# Tuning an antibody against an HTH cro/C1-type domain-containing protein

The target is an HTH cro/C1-type domain-containing protein: MTVLPNIHPGEILLEEFLEPMGISQNALARATDVPPRRINEIVLGKRGITADTAVRLAAALGTTERFWLGLQADYELEQAHRALGDLPSRIKRLAA

The starting antibody Fv, numbered sequentially along each chain, is: VH: EVQLVQSGAEVKKPGSSVKVSCKASGGTLSGYDISWVRQAPGQGLEWMGGISSIFGGINYAQKFQGRVTITADESTSTAYMELSSLRSEDTAVYYCARGDDEDEDVDIWGQGTLVTVSS VL: NFMLTQPHSVSESPGKTVTISCTRSSGKIRSRGVYWYQQRPGSAPTTVIYRADKRPSGVPDRFSGSIDSSSNSASLTISGLKTEDEADYYCQSLDYRNQAEVFGGGTKLTVL

The predicted pose of the binder on its target:
């Protein structure tokens, strides 16, 4: 069975926002008042989206702030599941 | 088990509004994504809008923007979809859907509400 | 905006295998947002595949899903067809830019 790639929020930023809208990474960096390296590293999947970055991206691109944080959380959860394997199914639920 | 129970069928005149309810029985809607989807007779599924964690709030399909309002009452575990300025082409079965308790990517669907728009 | 295109209908004999395609017209199809729904006549839809290739609890393992990046499509495959599989099937994907969900046009599966 082919393992589908995990989706970094930077992929969504580049391919669903910047490229279709004709916005360069440098233009986004200027609009959000961050160093261009921050945007570039996010797009390359080398840097995650923090709350600070999520607020700035939401303002510049017309999304909610939680959209960017949600993409980051989804990415991290998928990484954790891949690393843990079937361990979560073996953890017994504590009595409530 | 959680079930979504929707309000009963309605017959409406063009130009009026309809408000469909969707109540969680045996559970809650608080903290869950809610989607509203309609299906005209003999046609496919059409997303109208929803309360979405992935998009961070309430979102509407462009086709319905300005005519649809989605709300929720957490105290009664009930979601609402109101569609205004009804036309004959709004005749459809309207569904609500919520994520499952064990796997929120799996949807639980209401039974559907037929709204007929005729003069 | 994009469309998800499915064949209008497919048919196959009991015990055989059918594949239903779902092609995204523009932009990349991505697994995170790809869902497949089964709707039997007179009933609400039910989820048979989520995140492109995962099955909910209770869905038989003869249902499977995949992504083909080269054709920009998702597929639902049903092996060992049973007459109870006769239904309408819809794919769904996320439109991240417009913050919306998009359904395919639906495919009527007939089991002959």
């Amino acid at each position: 069975m082919t393992v589908l790639p995990n989706i970094h929020p930077g992929e969504i930023l580049l391919e669903e926002f910047l490229e279709p809208m004709g916005i360069s990474q440098n233009a986004l960096a200027r609009a959000t008042d961050v160093p261009p390296r921050r945007i570039n590293e996010i797009v390359l999947g080398k840097r995650g989206i923090t709350a600070d970055t999520a607020v700035r991206l939401a303002a510049a691109l017309g999304t909610t702030e939680r959209f960017w944080l949600g993409l980051q959380a989804d990415y991290e959860l998928e990484q954790a599941h891949r690393a843990l394997g079937d361990l979560p199914s073996r953890i017994k639920r504590l009595a409530a | 088990e959680v079930q979504l129970v929707q309000s009963g069928a309605e017959v409406k005149k063009p130009g009026s509004s309809v408000k469909v309810s969707c109540k969680a029985s045996g559970g809650t809607l608080s903290g869950y994504d809610i989607s509203w989807v309609r299906q005209a007779p003999g046609q496919g599924l059409e997303w109208m809008g929803g309360i979405s964690s992935i998009f961070g709030g309430i979102n509407y399909a462009q086709k319905f923007q300005g005519r649809v309002t989605i709300t929720a009452d957490e105290s009664t575990s009930t979601a609402y979809m109101e569609l205004s300025s009804l036309r004959s082409e709004d005749t459809a079965v309207y569904y609500c859907a919520r994520g499952d308790d064990e796997d929120e990517d799996v949807d639980i669907w209401g039974q559907g509400t037929l709204v007929t728009v005729s003069s | 905006n994009f469309m998800l295109t499915q064949p209008h209908s497919v048919s196959e004999s009991p015990g055989k295998t059918v594949t239903i395609s779902c092609t995204r017209s523009s932009g990349k199809i991505r697994s995170r947002g790809v869902y497949w729904y089964q709707q039997r006549p007179g009933s609400a839809p039910t989820t048979v595949i989520y995140r492109a290739d995962k099955r909910p609890s209770g869905v038989p393992d003869r249902f499977s899903g995949s992504i083909d990046s080269s054709s920009n499509s998702a597929s639902l495959t049903i092996s060992g067809l049973k007459t109870e599989d006769e239904a309408d099937y819809y794919c769904q994907s996320l439109d991240y830019r417009n913050q919306a969900e998009v359904f395919g046009g639906g495919t009527k599966l007939t089991v002959l």

Every structure and binding outcome here is computed rather than measured.

## CDR-L1 and CDR-H2

Is heavy-chain Ile54 to Phe, with light-chain Ser31 to Tyr, an upgrade? Yes, a predicted upgrade, and it becomes the template, the design that later steps build on. In CDR-H2, Ile54 only grazes target Phe67, whereas Phe54 rests against both Phe67 and Leu71. In CDR-L1, Tyr31 keeps serine's contact with target Leu4 and adds Ile7. Either ring may help by covering more nonpolar surface.

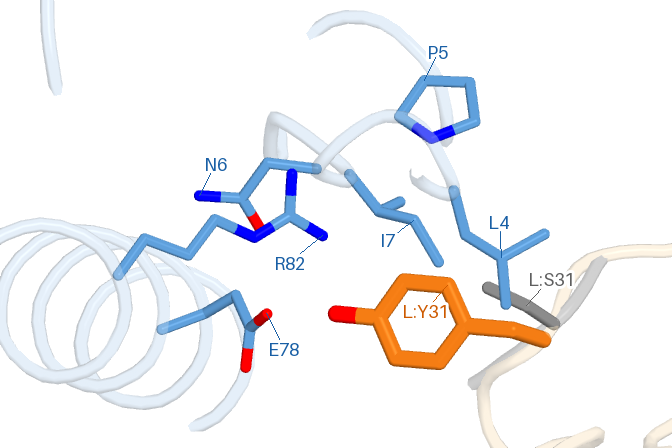
Light-chain Ser31 to Tyr, with the old side chain gray, the new one orange and target residues, including Leu4 and Ile7, blue. Throughout, dashed lines are the polar contacts of just the one model drawn; the text goes by what most predictions agree on, which may be fewer bonds.

Do light-chain Arg30 to Asn and Tyr31 to His compromise binding relative to the template? Yes, predicted binding suffers. Arg30 forms salt bridges with target Glu11, Glu15 and Glu16, while the short, neutral Asn30 merely brushes Ile7. His31 keeps target Ile7 but loses Leu4, so both mutations may contribute.

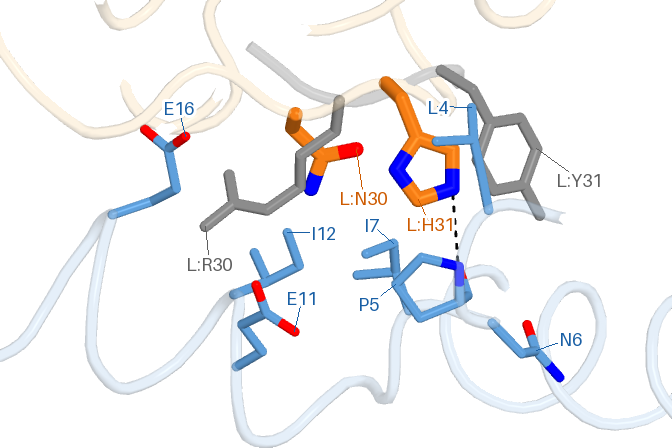
Light-chain Arg30 to Asn and Tyr31 to His near target Leu4, Ile7, Glu11 and Glu16.

How do light-chain Arg30 to His and Tyr31 to Phe look for binding? Very poor; modelled binding deteriorates sharply. Phe31 keeps the tyrosine's partners, but His30 replaces the salt bridges with a hydrogen bond to target Glu16. Lost charge is the likelier cause, though light-chain Arg32 also loses its salt bridge to target Asp74.

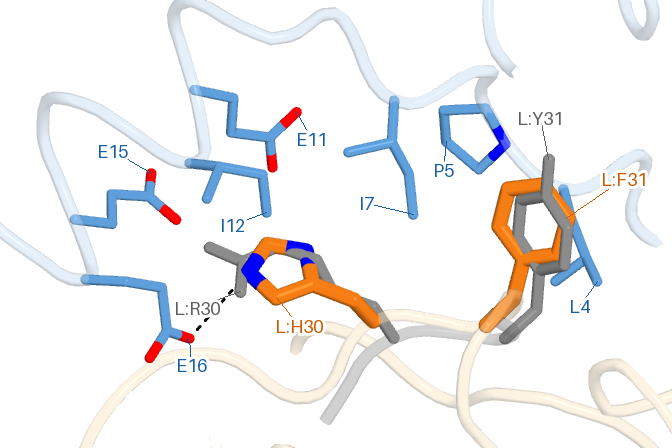
Light-chain Arg30 to His and Tyr31 to Phe near target Leu4, Ile7 and Glu16.

Are heavy-chain Phe54 to Met and Phe55 to Ala an upgrade? No, more of a predicted sidegrade, so the template stays. Both rings lie against target Phe67, while their replacements only skim the surface around Arg66. Light-chain Gln99 picks up target Phe67, but the contacts don't fully explain why the loss costs so little.

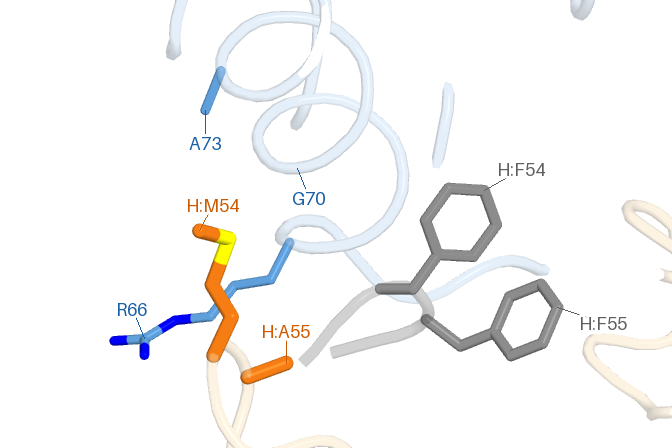
Heavy-chain Phe54 to Met and Phe55 to Ala near target Arg66, Gly70 and Ala73, with the old binder overlaid on the new pose.

Do heavy-chain Phe54 to Arg and Glu104 to Arg compromise binding? No, they bring a computed improvement, and both enter the template. Position 54 trades nonpolar contacts for a salt bridge to target Asp74, while heavy-chain Phe55 spreads onto target Gly70 and Leu71. Position 104, in CDR-H3, has no stable contact before or after, though added positive charge may suit this acidic site.

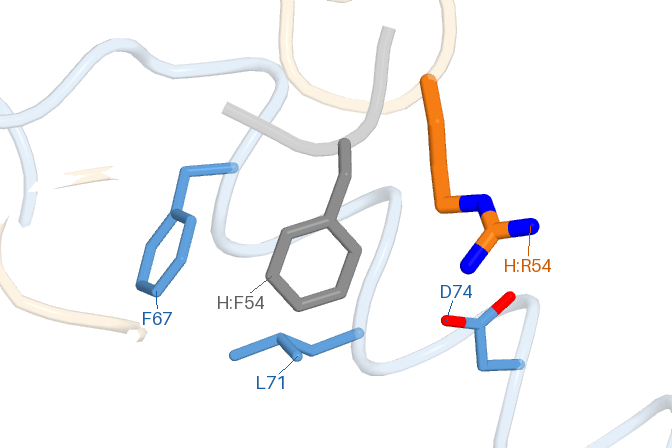
Heavy-chain Phe54 to Arg beside target Phe67, Leu71 and Asp74.

How does binding look with light-chain Arg30 to Tyr and Arg32 to Asn? Much weaker, by prediction. Tyr30 covers the same surface as arginine, but offers hydrogen bonds to target Glu15 and Glu16 in place of salt bridges. Arg32 leans on target Asp74 and hydrogen-bonds to its backbone, whereas Asn32 touches only Ile7. Neutral polar groups seem poor substitutes for this pair of arginines.

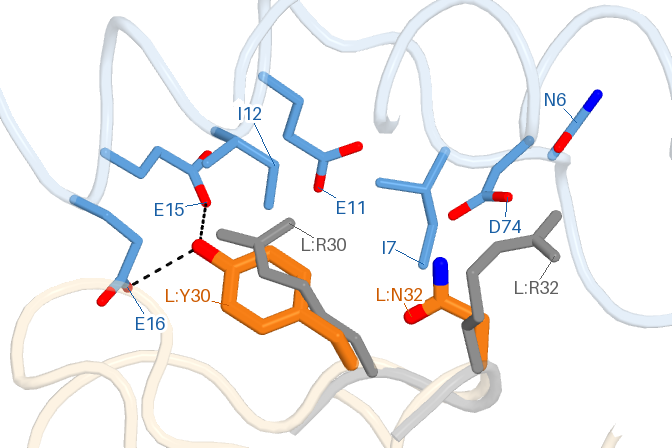
Light-chain Arg30 to Tyr and Arg32 to Asn near target Ile7, Glu15, Glu16 and Asp74.

## CDR-L3, CDR-H3 and the surrounding loops

Is heavy-chain Phe55 to Asp, with light-chain Tyr96 to Arg, an upgrade? No, a modelled downgrade. In CDR-L3, Arg96 gains a salt bridge to target Glu16, but neither new residue keeps the contacts that both rings make with target Phe67 and Leu71. The extra charge pair apparently cannot pay for uncovering that hydrophobic patch.

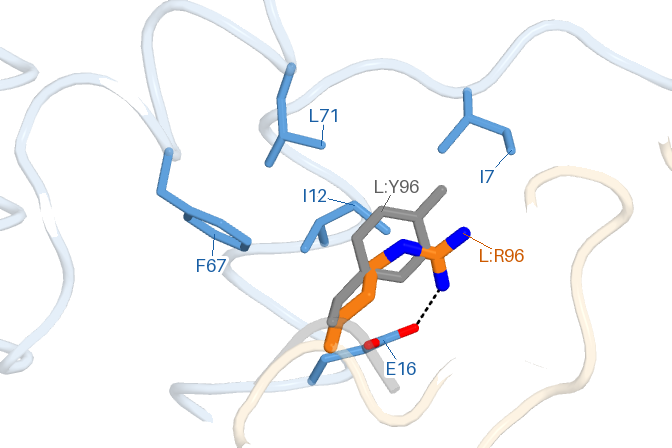
Light-chain Tyr96 to Arg among target Ile12, Glu16, Phe67 and Leu71.

Do heavy-chain Gly99 to Leu and light-chain Arg32 to Leu compromise binding? Yes, they are expected to weaken it. Leu99, like the glycine, finds no lasting partner. Leu32 leaves target Asp74 for Ile7, and heavy-chain Phe55 slips off target Gly70 and Leu71. Leucine's side chain cannot donate arginine's hydrogen bond, which may explain part of the loss.

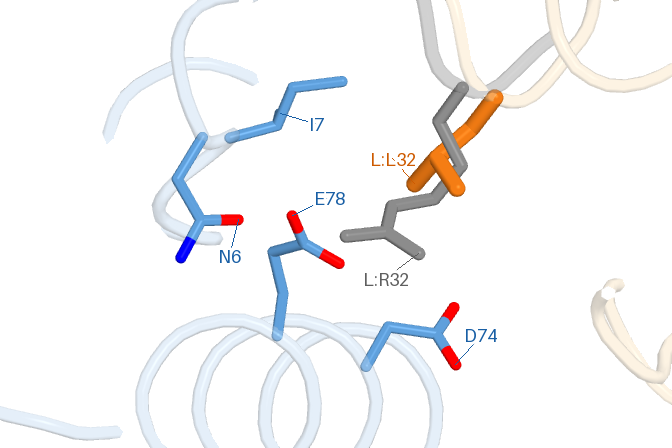
Light-chain Arg32 to Leu near target Ile7 and Asp74.

How do heavy-chain Phe55 to Arg and light-chain Arg30 to Tyr look for binding? Poor; predicted binding declines. Arg55 keeps target Phe67 and adds a salt bridge to Asp74, but gives up Gly70 and Leu71. Tyr30 again forfeits the glutamate salt bridges, and a charge placed elsewhere does not seem to compensate.

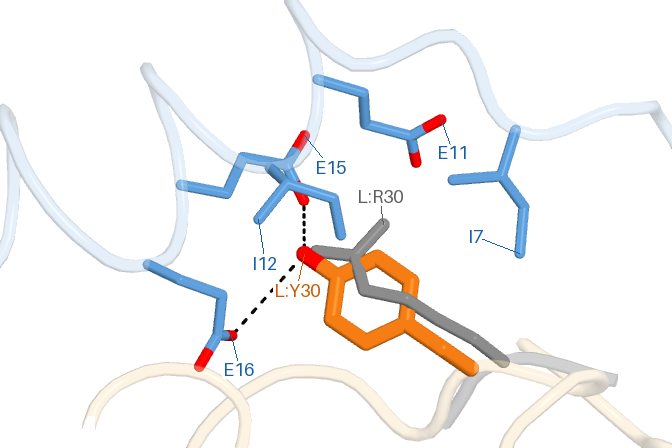
Light-chain Arg30 to Tyr facing target Glu11, Glu15 and Glu16.

Are light-chain Arg32 to Leu and Arg97 to Leu an upgrade? No, a computed downgrade. Leu97 sits against target Phe17 and Met21 just as arginine does. Suspicion falls more on Leu32, which again loses target Asp74, although heavy-chain Phe55 and light-chain Tyr96 also let go of target Leu71.

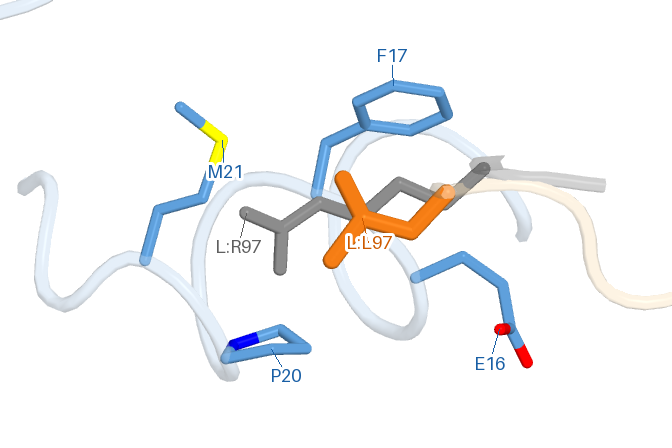
Light-chain Arg97 to Leu beside target Phe17 and Met21.

Do heavy-chain Asp103 to Leu and light-chain Lys54 to Arg compromise binding relative to the template? No, predicted binding improves, and both are carried forward. Asp103 has no consistent contact, whereas Leu103 settles against target His81. Light-chain position 54, in CDR-L2, has no stable partner with either residue. The new CDR-H3 contact and the removal of a negative charge are plausible causes, but neither mutation is tested alone.

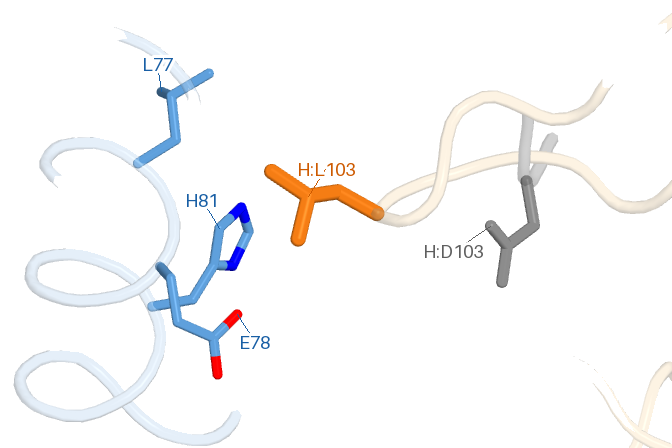
Heavy-chain Asp103 to Leu near target Leu77, Glu78 and His81, with the old binder overlaid on the new pose.

## Around the target's glutamates and Asp74

How do light-chain Arg30 to Tyr and Arg32 to Asn look on this template? Very poor; modelled binding again falls steeply. This time Asn32 manages a hydrogen bond to target Asp74, but Tyr30 still lacks arginine's salt bridges. Reaching similar partners without the charges appears insufficient.

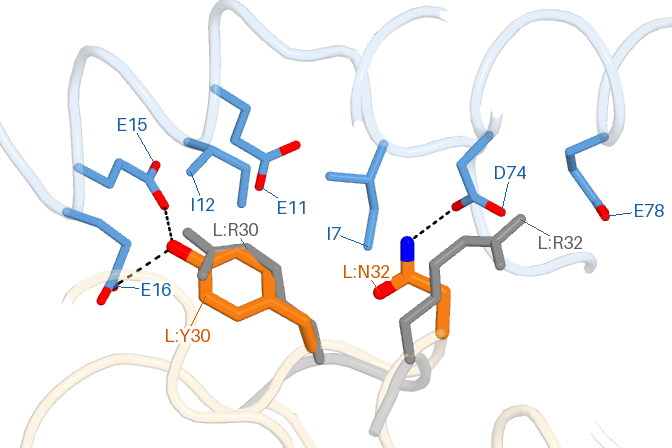
Light-chain Arg30 to Tyr and Arg32 to Asn near target Glu11, Glu15, Glu16 and Asp74.

Is heavy-chain Arg54 to Phe, with light-chain Arg32 to Asn, an upgrade? No, a large predicted downgrade. Phe54 regains target Phe67 and Leu71, but neighbouring Phe55 loses target Gly70, Leu71 and a backbone hydrogen bond to Phe67. Both arginines touch target Asp74 and neither replacement does, which may explain the size of the drop.

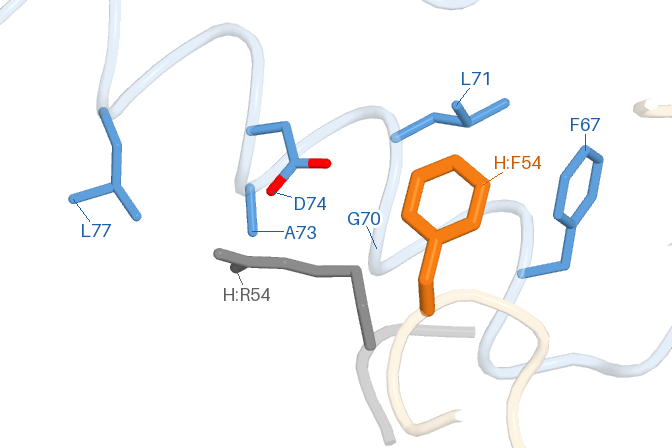
Heavy-chain Arg54 to Phe near target Phe67, Leu71 and Asp74.

Do heavy-chain Glu102 to Gly and light-chain Arg32 to Asn compromise binding? Yes, in the model they do. Position 102 has no regular contact either way, and Asn32 keeps target Ile7 but loses Asp74. That loss seems to outweigh new packing by heavy-chain Leu103 and Arg104 against target Glu78 and His81, respectively.

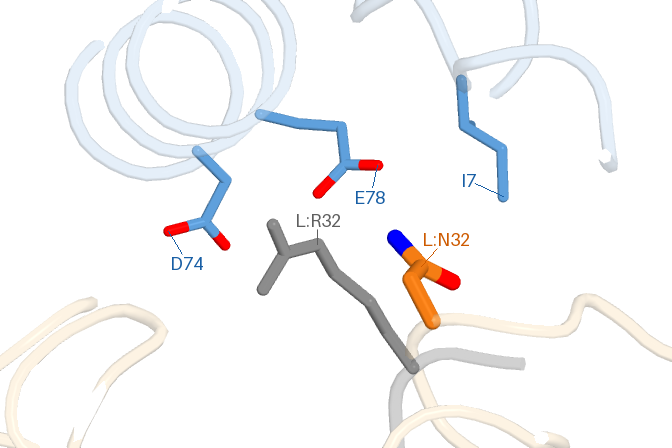
Light-chain Arg32 to Asn near target Ile7, Asp74 and Glu78.

How does heavy-chain Glu102 to Gly look alongside light-chain Arg30 to Tyr? Poor; computed binding weakens. Gly102 again finds no partner, Tyr30 exchanges salt bridges for hydrogen bonds, and light-chain Arg32 loses its hydrogen bond to target Asp74. The missing charge at position 30 remains the likely problem.

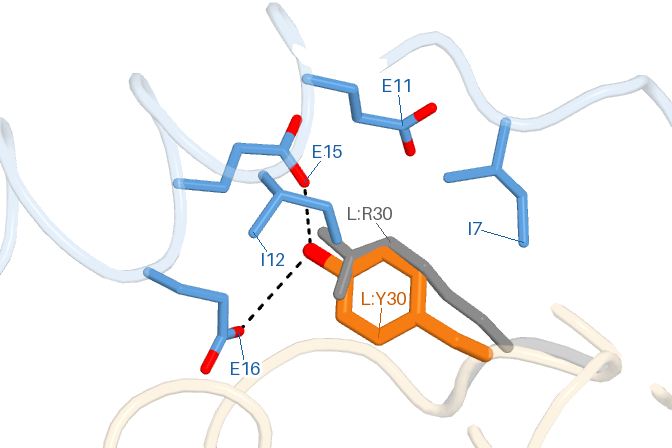
Light-chain Arg30 to Tyr beside target Ile12, Glu15 and Glu16.

Is heavy-chain Arg54 to Phe, with light-chain Arg30 to Tyr, an upgrade? No, a severe downgrade in predicted binding. Phe54 gives up the salt bridge to target Asp74, and Tyr30 those to the glutamates. Both Tyr30 and light-chain Asn32 cost more with heavy-chain Phe54 than with Gly102, which suggests that Arg54 matters, although the glycine could also be softening the loss.

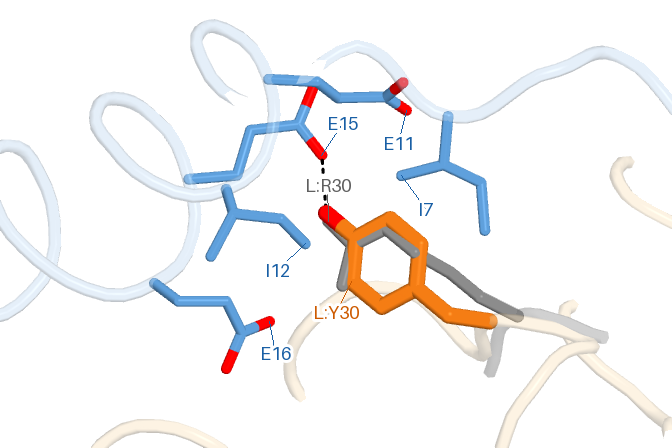
Light-chain Arg30 to Tyr among target Ile7, Glu11, Glu15 and Glu16.

## The whole interface

The best design carries heavy-chain Ile54 to Arg, Asp103 to Leu and Glu104 to Arg, plus light-chain Ser31 to Tyr and Lys54 to Arg. It is predicted to bind far better than the start, with a confidently modelled interface.

Its sequence is: VH: EVQLVQSGAEVKKPGSSVKVSCKASGGTLSGYDISWVRQAPGQGLEWMGGISSRFGGINYAQKFQGRVTITADESTSTAYMELSSLRSEDTAVYYCARGDDELRDVDIWGQGTLVTVSS VL: NFMLTQPHSVSESPGKTVTISCTRSSGKIRYRGVYWYQQRPGSAPTTVIYRADRRPSGVPDRFSGSIDSSSNSASLTISGLKTEDEADYYCQSLDYRNQAEVFGGGTKLTVL

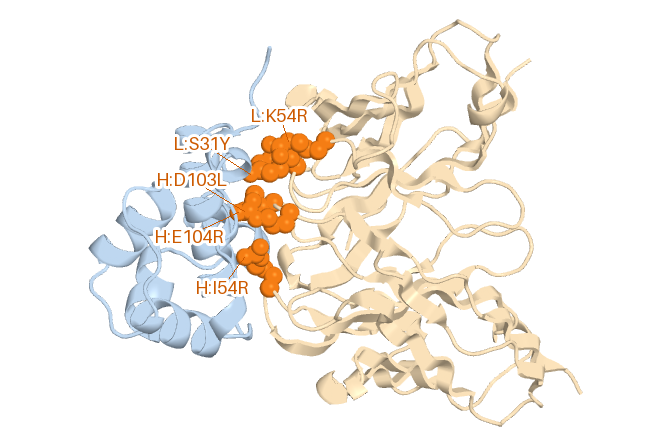
The whole complex, with the target pale blue, the binder pale orange and side chains that differ from the start as orange spheres.

The predictions favor long, positive side chains facing this target's acidic residues. Light-chain Arg30 engages target Glu11, Glu15 and Glu16, supported by light-chain Lys28. Heavy-chain Arg54 and light-chain Arg32 converge on target Asp74.

They also favor aromatic cover for nonpolar surface: light-chain Tyr31 on target Leu4 and Ile7, and light-chain Tyr96 and heavy-chain Phe55 on target Phe67 and Leu71, although an earlier template tolerates losing both CDR-H2 rings. Light-chain Arg97 lies along target Phe17 and Met21, while heavy-chain Leu103 and Arg104 meet target His81 through packing and a hydrogen bond, respectively.

Because the mutations come in pairs, individual roles remain inferences. Still, the predictions argue against putting charged residues at heavy-chain 55 and light-chain 96 together. Above all, they disfavor neutral replacements for light-chain Arg30, light-chain Arg32 or heavy-chain Arg54, since every step that includes one weakens predicted binding.